The surface this binder covers is the C-terminal tail of a phage gp6-like head-tail connector protein: the end of a helix, then a loop in which lysines and arginines are interspersed with hydrophobic side chains.

Target sequence: MDLAELKVRLGIPADDTSQDAKLQIDLADAISFVKEECNNSFVGPDGVESLPGPVKKGIALMIEIDRDSPKGVQSESIGGMSKTYTADDVRYKPALDFFRPYKKIRFKPLR

The starting binder, a helical miniprotein of 64 residues: QSLEDTRDILDYIRYFLAIDGEDISSLSKKELEIYFDVLASYMRRGEGATIVEFGAAVRAYAAQ

Folding the sequences together gives this model.
């Protein structure tokens, strides 16, 4: 997944380069996070990284969540309802659900 | 040797079930045998699996 694809997923026009430097850093950080979270390099036998479509959706969603919401804010109720705040796990849950099927378990060999 | 392998396989089954909040008692005897055979095959090949890969392998085995 590259910057051009990320911008399409975020709805940012290709000719709007005003945020490219930040988005490139955010993308690199998100890919690194996913590899660690999944214990998976996503590198095939040809040595080429290939992220599954759902993983790309989760990365874009995680970056979108960061852009739209302050870290640590879960929800805010109006009127008589209480305010609630979420840890990062709940804040990113929709994105983490996309990554979960691609977590790799390394099995011990038969003895 | 097979007792150690059996324990490892059961631990892996518990891991995959726990993702959906289930335990080994939720499986029929036939389902447990399928999980066991699929995992033993991965372990014999010296491989790992994602949840997606393991699920697909279980479904393929069950369809035979």
């Amino acid at each position: 997944m590259d910057l051009a694809e990320l911008k399409v997923r975020l709805g940012i026009p290709a000719d709007d380069t005003s945020q490219d430097a930040k988005l490139q850093i955010d993308l690199a950080d998100a890919i690194s996070f996913v590899k660690e979270e999944c214990n998976n390099s996503f590198v095939g036998p040809d040595g080429v990284e290939s992220l599954p479509g759902p993983v790309k959706k989760g990365i874009a969603l995680m970056i979108e969540i960061d852009r739209d919401s302050p870290k640590g804010v879960q929800s805010e109720s109006i009127g008589g309802m209480s305010k609630t705040y979420t840890a990062d796990d709940v804040r990113y849950k929709p994105a983490l659900d996309f990554f979960r099927p691609y977590k790799k378990i390394r099995f011990k060999p038969l003895r | 040797q097979s007792l150690e392998d059996t324990r490892d396989i059961l631990d892996y089954i518990r891991y995959f079930l726990a993702i959906d909040g289930e335990d080994i008692s939720s499986l029929s005897k036939k389902e447990l045998e399928i999980y066991f055979d699929v995992l033993a095959s991965y372990m014999r090949r010296g491989e790992g699996a994602t949840i997606v890969e393991f699920g697909a392998a279980v479904r393929a085995y069950a369809a035979q």

The site runs from target Arg100 to Arg111, so three-digit residue numbers always belong to the target. Every mutation is made in the binder, on the best design so far, which we call the template. All structures and binding effects here come from computation rather than experiment.

Say we engineer Gly48Ser into the binder, at a loop glycine that only grazes target Ile105, Arg106 and Phe107. Gain, loss, or no real change in binding?

Result: A predicted gain, and this becomes the template. Ser48 rests against Lys104 and Arg106, and binder Ile51 adds a backbone hydrogen bond to Lys103, although binder Ile19 and Val52 lose some packing. A small side chain probably helps the loop meet the tail.

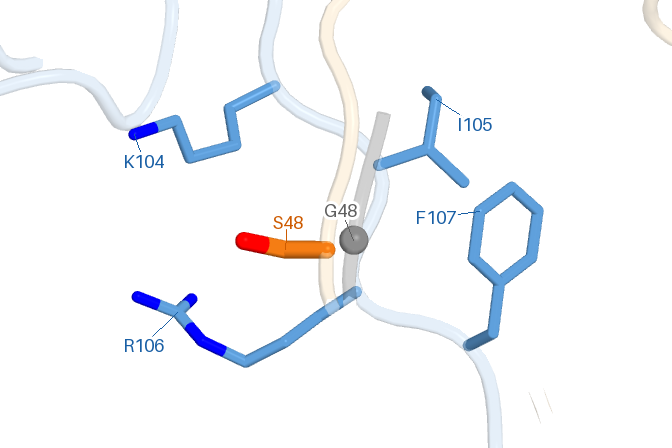
Gly48Ser, with the old residue in gray, the new one in orange, and target Lys104 through Phe107 in blue. Here and below, any dashes link polar atoms that lie close in one sampled model; the description keeps to bonds found in a majority of the models.

Binder Ala49 makes a backbone hydrogen bond with target Ile105. Does Ala49Pro undermine what the template already does well?

Result: Yes, predicted binding falls sharply, and no reliable complex emerges. Proline lacks an amide hydrogen and restricts the backbone, either of which could break this pairing.

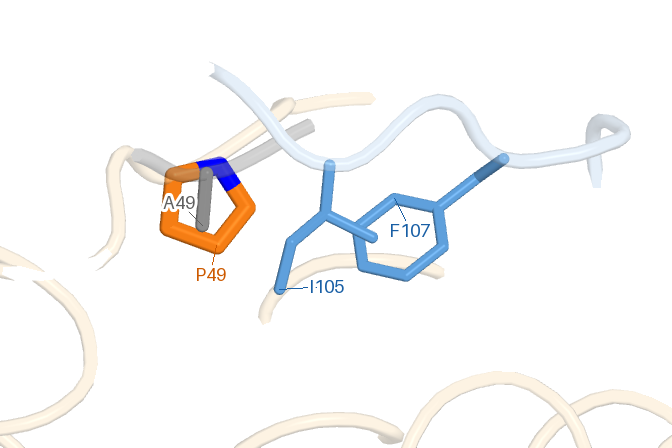
Ala49Pro beside target Ile105 and Phe107.

Ile19, in the binder's first helix, just brushes target Arg100. Should Ile19Asp go into the affinity-maturation round?

Result: Optional; predicted binding seems unaffected, and the template stays. Asp19 forms a salt bridge with Arg100, but the backbone bond from binder Ile51 to Lys103 disappears, perhaps cancelling the benefit.

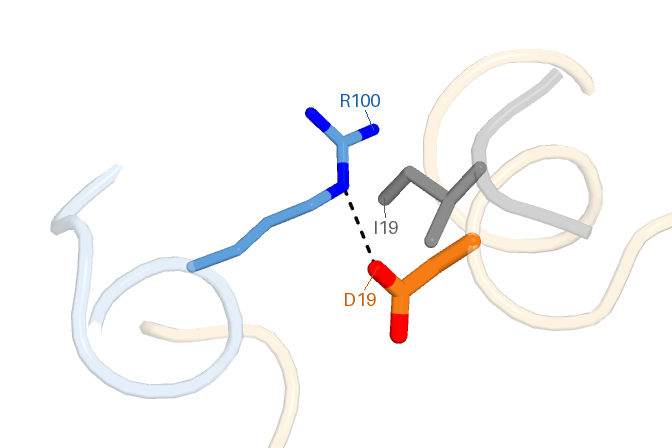
Ile19Asp beside target Arg100.

Binder Glu4 forms a salt bridge with target Arg111, and binder Tyr15 leans on Ile105. Is the Glu4Arg + Tyr15Val design a weaker or stronger partner?

Result: Much weaker, the prediction suggests. Arg4 puts a positive charge beside Arg111, and Val15 makes no lasting contact. Repulsion and lost packing may both contribute.

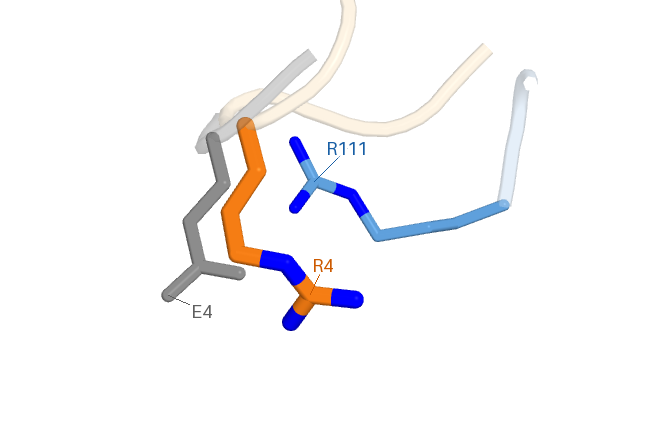
Glu4Arg beside target Arg111.

Say we introduce Asp5Trp, replacing a residue that touches target Leu110 and hydrogen-bonds to the backbone of Arg111. Gain, loss, or no real change?

Result: A large predicted loss, with no convincing bound arrangement. Tryptophan cannot accept a hydrogen bond as aspartate does, and its bulk may crowd the tail's tip.

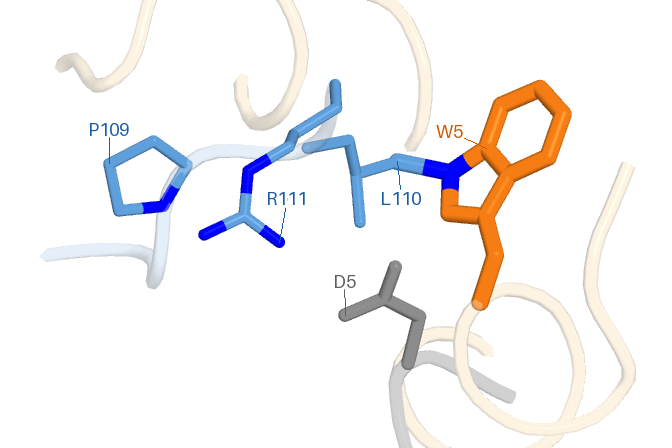
Asp5Trp with target Pro109, Leu110 and Arg111.

Ile51, in the binder's third helix, lies against target Arg100 and Pro101 and makes backbone hydrogen bonds with Pro101 and Lys103. Does Ile51Val undermine that?

Result: No, it keeps pace in the prediction, and the template is unchanged. Valine gives up the Arg100 contact but retains the rest, suggesting that isoleucine's extra carbon is dispensable.

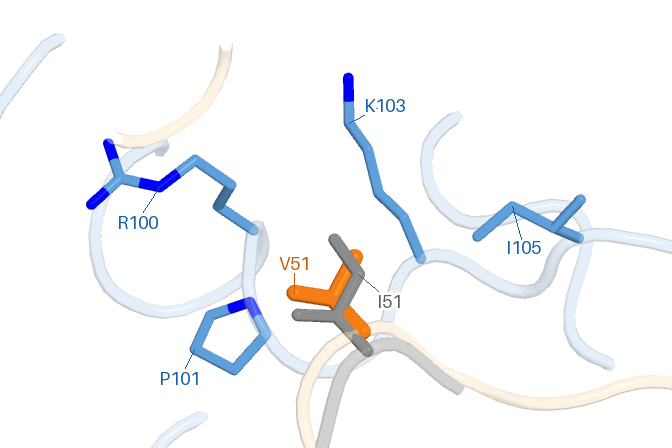
Ile51Val with target Arg100, Pro101, Lys103 and Ile105.

Binder Gln1 has no consistent contact with the target. Should Gln1Ile go into the maturation round?

Result: No; it seems to reduce predicted binding. Ile1 finds no partner either. Binder Asp5 gains a salt bridge with Arg111 while binder Ser48 and Ile51 lose contacts, but nothing at the mutated position explains the decline.

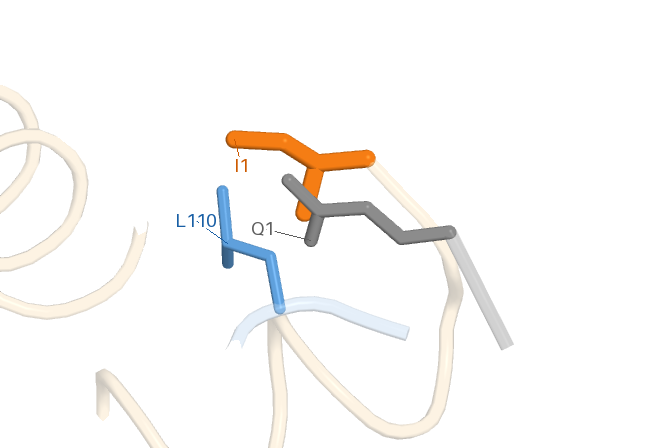
Gln1Ile with target Leu110.

Binder Ala49 pairs its backbone with target Ile105. Is the Ala49Phe design a weaker or stronger partner?

Result: Far weaker, as modelled, and the binder's placement becomes uncertain. Phenylalanine keeps the amide hydrogen that proline lacks, so the likely trouble here is fitting a ring where the backbones meet.

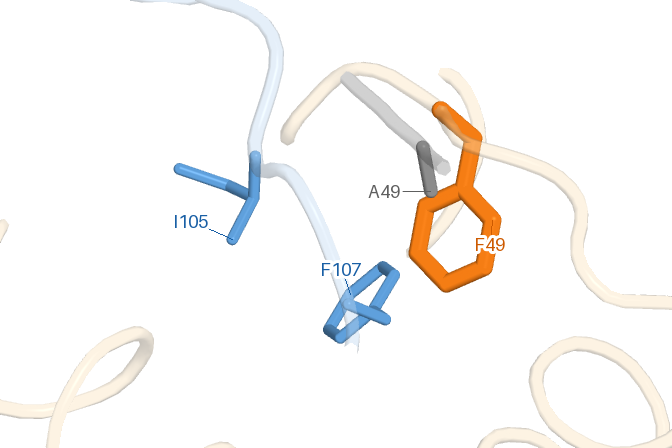
Ala49Phe beside target Ile105 and Phe107.

Say we build Tyr12Arg + Ala49Ser. Binder Tyr12 sits against target Phe107 and hydrogen-bonds to the Lys108 backbone, while Ala49 pairs with Ile105. Gain, loss, or no real change?

Result: A large computed loss, without a trustworthy complex. Both mutations alter residues that hold the target's backbone, and this design cannot separate their effects.

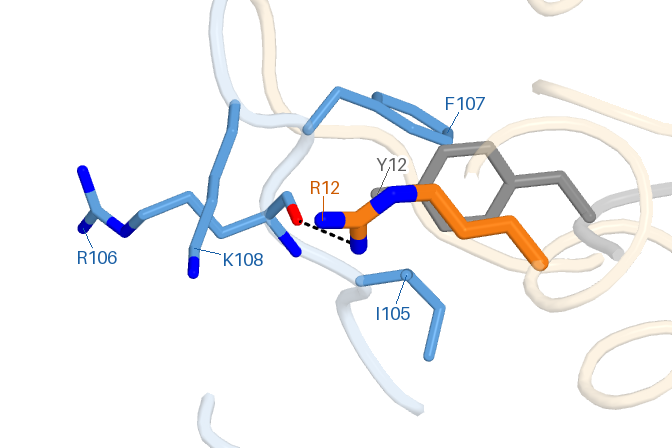
Tyr12Arg with target Ile105 through Lys108.

In the template, binder Asp8 forms a salt bridge with target Lys108, and binder Thr50 nestles against Tyr102, Lys103 and Lys104. Does Asp8Ser + Thr50Trp undermine this fit?

Result: Yes, severely, according to a prediction that yields no dependable binding mode. The missing charge, the bulky ring in the loop, or both could be responsible.

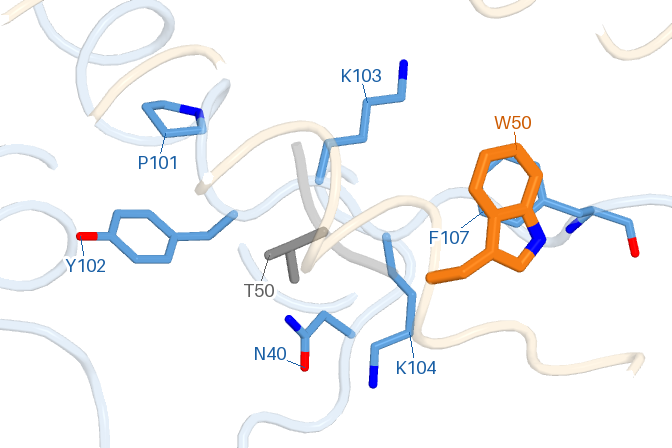
Thr50Trp, laid onto the template's pose, with target Asn40, Pro101 through Lys104, and Phe107.

Should Tyr12Arg alone go into the maturation round, replacing the tyrosine that engages target Phe107 and Lys108?

Result: No; it is expected to weaken binding greatly, and the binder has no clear placement. This mutation is damaging without Ala49Ser, whose own effect remains unknown. A flexible positive side chain is probably a poor substitute for an aromatic ring against this already basic tail.

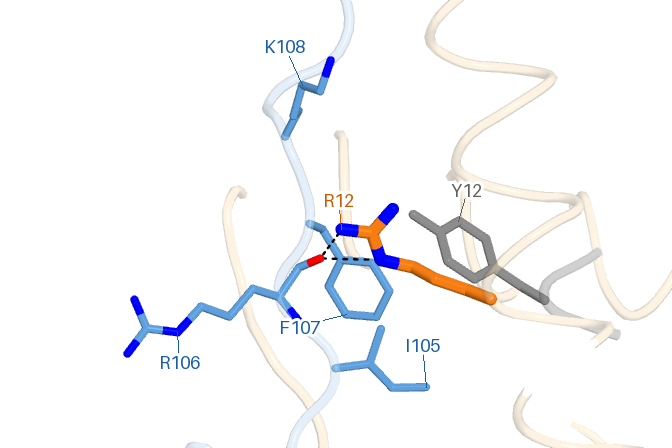
Tyr12Arg beside target Ile105, Arg106, Phe107 and Lys108.

Binder Asp5 holds target Leu110 and the Arg111 backbone, while binder Phe16 presses on Ile105 and Phe107. Is Asp5Leu + Phe16Trp a weaker or stronger partner?

Result: Much weaker, it appears, with no credible complex predicted. Leucine, like tryptophan before it, removes the hydrogen-bond acceptor at position 5, and Trp16 may overfill its space. Either could account for the loss.

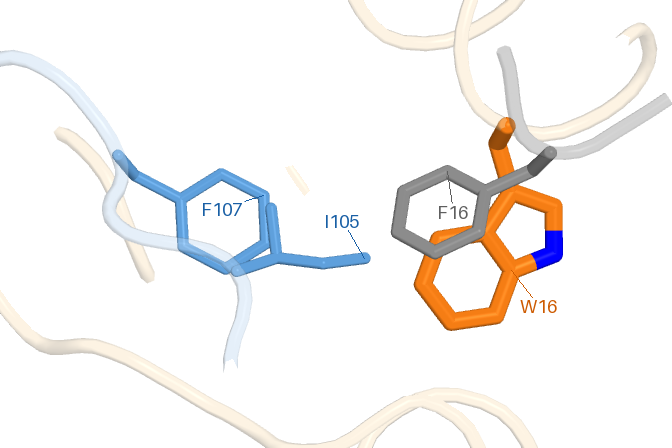
Phe16Trp beside target Ile105 and Phe107.

Say we make Gln1Lys + Phe16Tyr, changing the binder's unengaged first residue and the ring that meets target Ile105 and Phe107. Gain, loss, or no real change?

Result: A predicted loss. Neither new residue keeps a stable target contact, and binder Asp8 loses its salt bridge with Lys108. The added hydroxyl may suit this hydrophobic patch poorly, though Gln1Ile shows that position 1 can matter too.

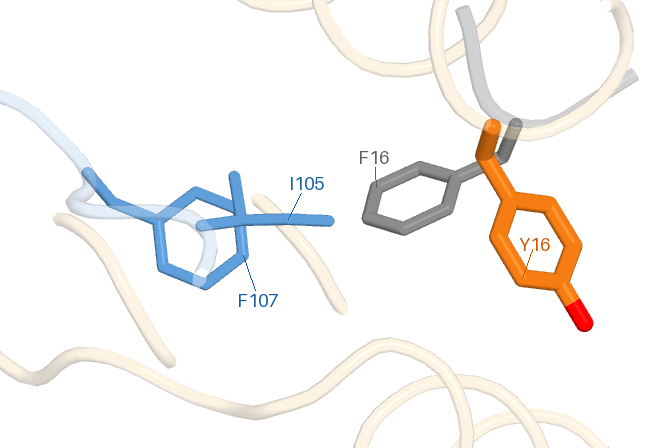
Phe16Tyr beside target Ile105 and Phe107.

Arg44, in the binder's second helix, lies against target Leu110. Does Arg44Val undermine the template?

Result: Yes, computed binding declines. Valine still touches Leu110, but binder Ser48 loses Lys104 and binder Ile51 loses its bond to Lys103. The cost may be indirect, perhaps because valine is less comfortable in a helix.

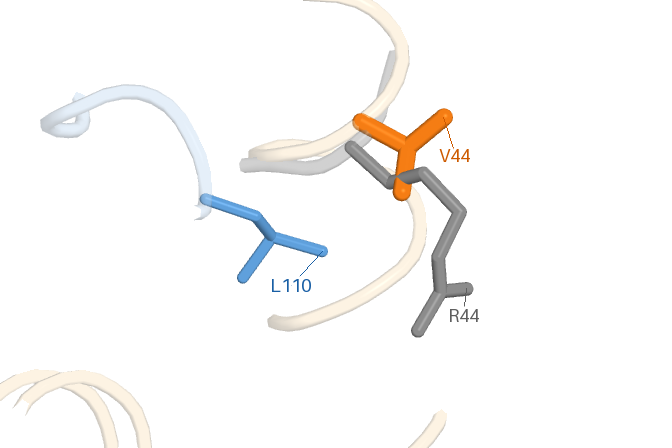
Arg44Val beside target Leu110.

Binder Thr50 fits against target Tyr102, Lys103 and Lys104. Should Thr50Leu go into the maturation round?

Result: No; predicted binding drops steeply, and the complex is no longer well defined. Together with the design containing Thr50Trp, this suggests that the position needs a small side chain, a hydroxyl, or both.

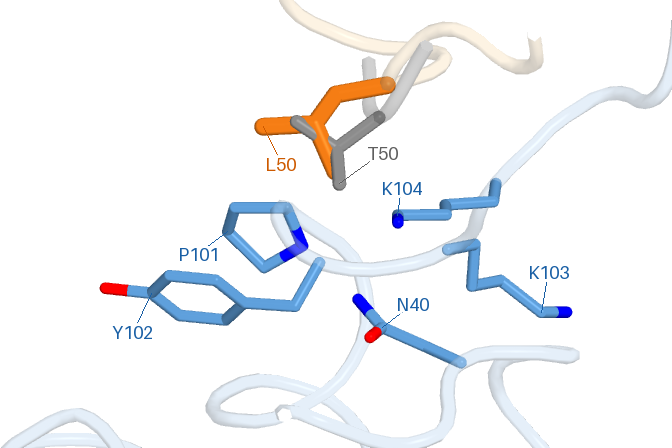
Thr50Leu with target Asn40 and Pro101 through Lys104.

Binder Ile51 contacts target Arg100 and Pro101, with backbone bonds to Pro101 and Lys103. Is the Ile51Ala design a weaker or stronger partner?

Result: Stronger, the prediction suggests, and it becomes the template, carrying Gly48Ser along. Ala51 keeps only the packing and backbone bond with Pro101. Elsewhere on the binder, Ile19 reaches Arg100, Val52 meets Tyr102, and Glu53 forms a salt bridge with Lys104. Trimming to alanine may let the neighbors settle in a way that the smaller step to valine does not.

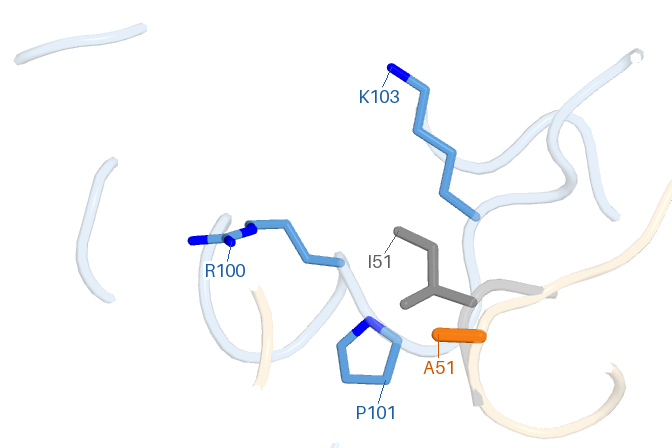
Ile51Ala with target Arg100, Pro101 and Lys103.

Say we add Ser48Pro + Thr50Ser. In this template, binder Ser48 only skims target Lys104 through Phe107, while Thr50 still touches Tyr102, Lys103 and Lys104. Gain, loss, or no real change?

Result: A predicted gain, and both mutations are kept. Pro48 rests on Arg106, Ser50 retains Tyr102 and Lys104, and binder Ile19 picks up Pro101. Proline may stiffen the loop while serine supplies a hydroxyl with less bulk, but neither can be credited alone.

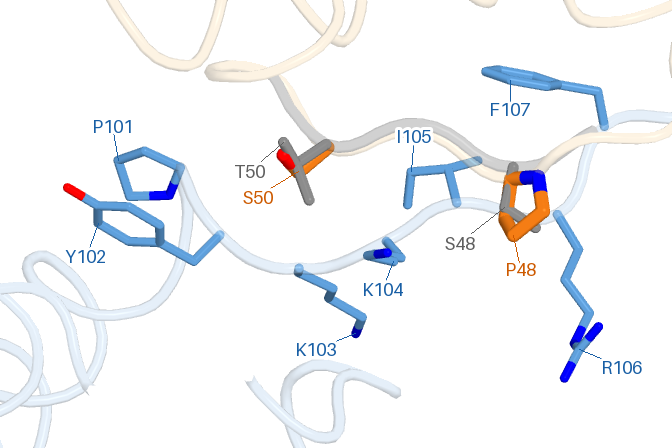
Ser48Pro + Thr50Ser with target Pro101 through Phe107.

The best design overall differs from the start by Gly48Pro + Thr50Ser + Ile51Ala. It is predicted to bind far better, with a confidently modelled interface.

Its sequence: QSLEDTRDILDYIRYFLAIDGEDISSLSKKELEIYFDVLASYMRRGEPASAVEFGAAVRAYAAQ

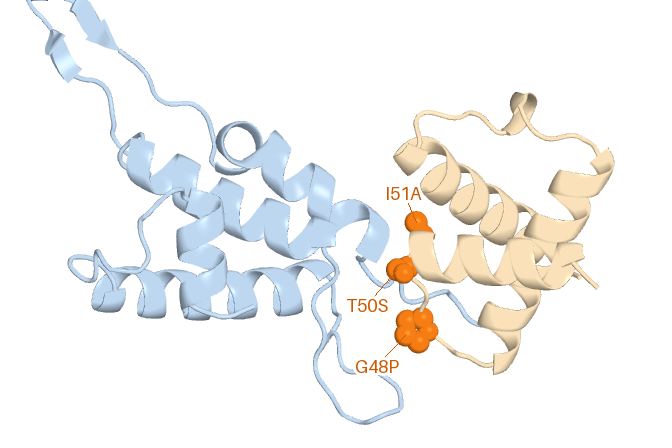
The whole final complex, with the target in pale blue, the binder in pale orange, and side chains that differ from the start as orange spheres.

The predictions favor a binder that cradles the tail's hydrophobic side chains and hydrogen-bonds to its backbone. Binder Tyr12, Phe16, Leu39, Tyr42 and Met43 surround target Phe107, binder Tyr15 and Phe16 cover Ile105, and binder Met43 and Arg44 meet Leu110. Acidic binder residues complement the basic tail, with Asp5 at the Arg111 backbone, Asp8 at Lys108 and Glu53 at Lys104, although an added salt bridge does not guarantee a gain.

The predicted improvements come from the binder's loop and the start of its third helix, where compact residues accompany backbone pairing with target Ile105 and Pro101. The favored set is proline at 48 together with serine at 50, and alanine at 49 and 51. The predictions argue against proline or a large ring at 49, bulky hydrophobic residues at 5 or 50, arginine at 12, valine at 44 and isoleucine at 1. Less certainly, because the evidence comes from paired mutations, they also favor keeping the binder's Glu4 and Asp8 acidic and leaving Tyr15 and Phe16 as they are.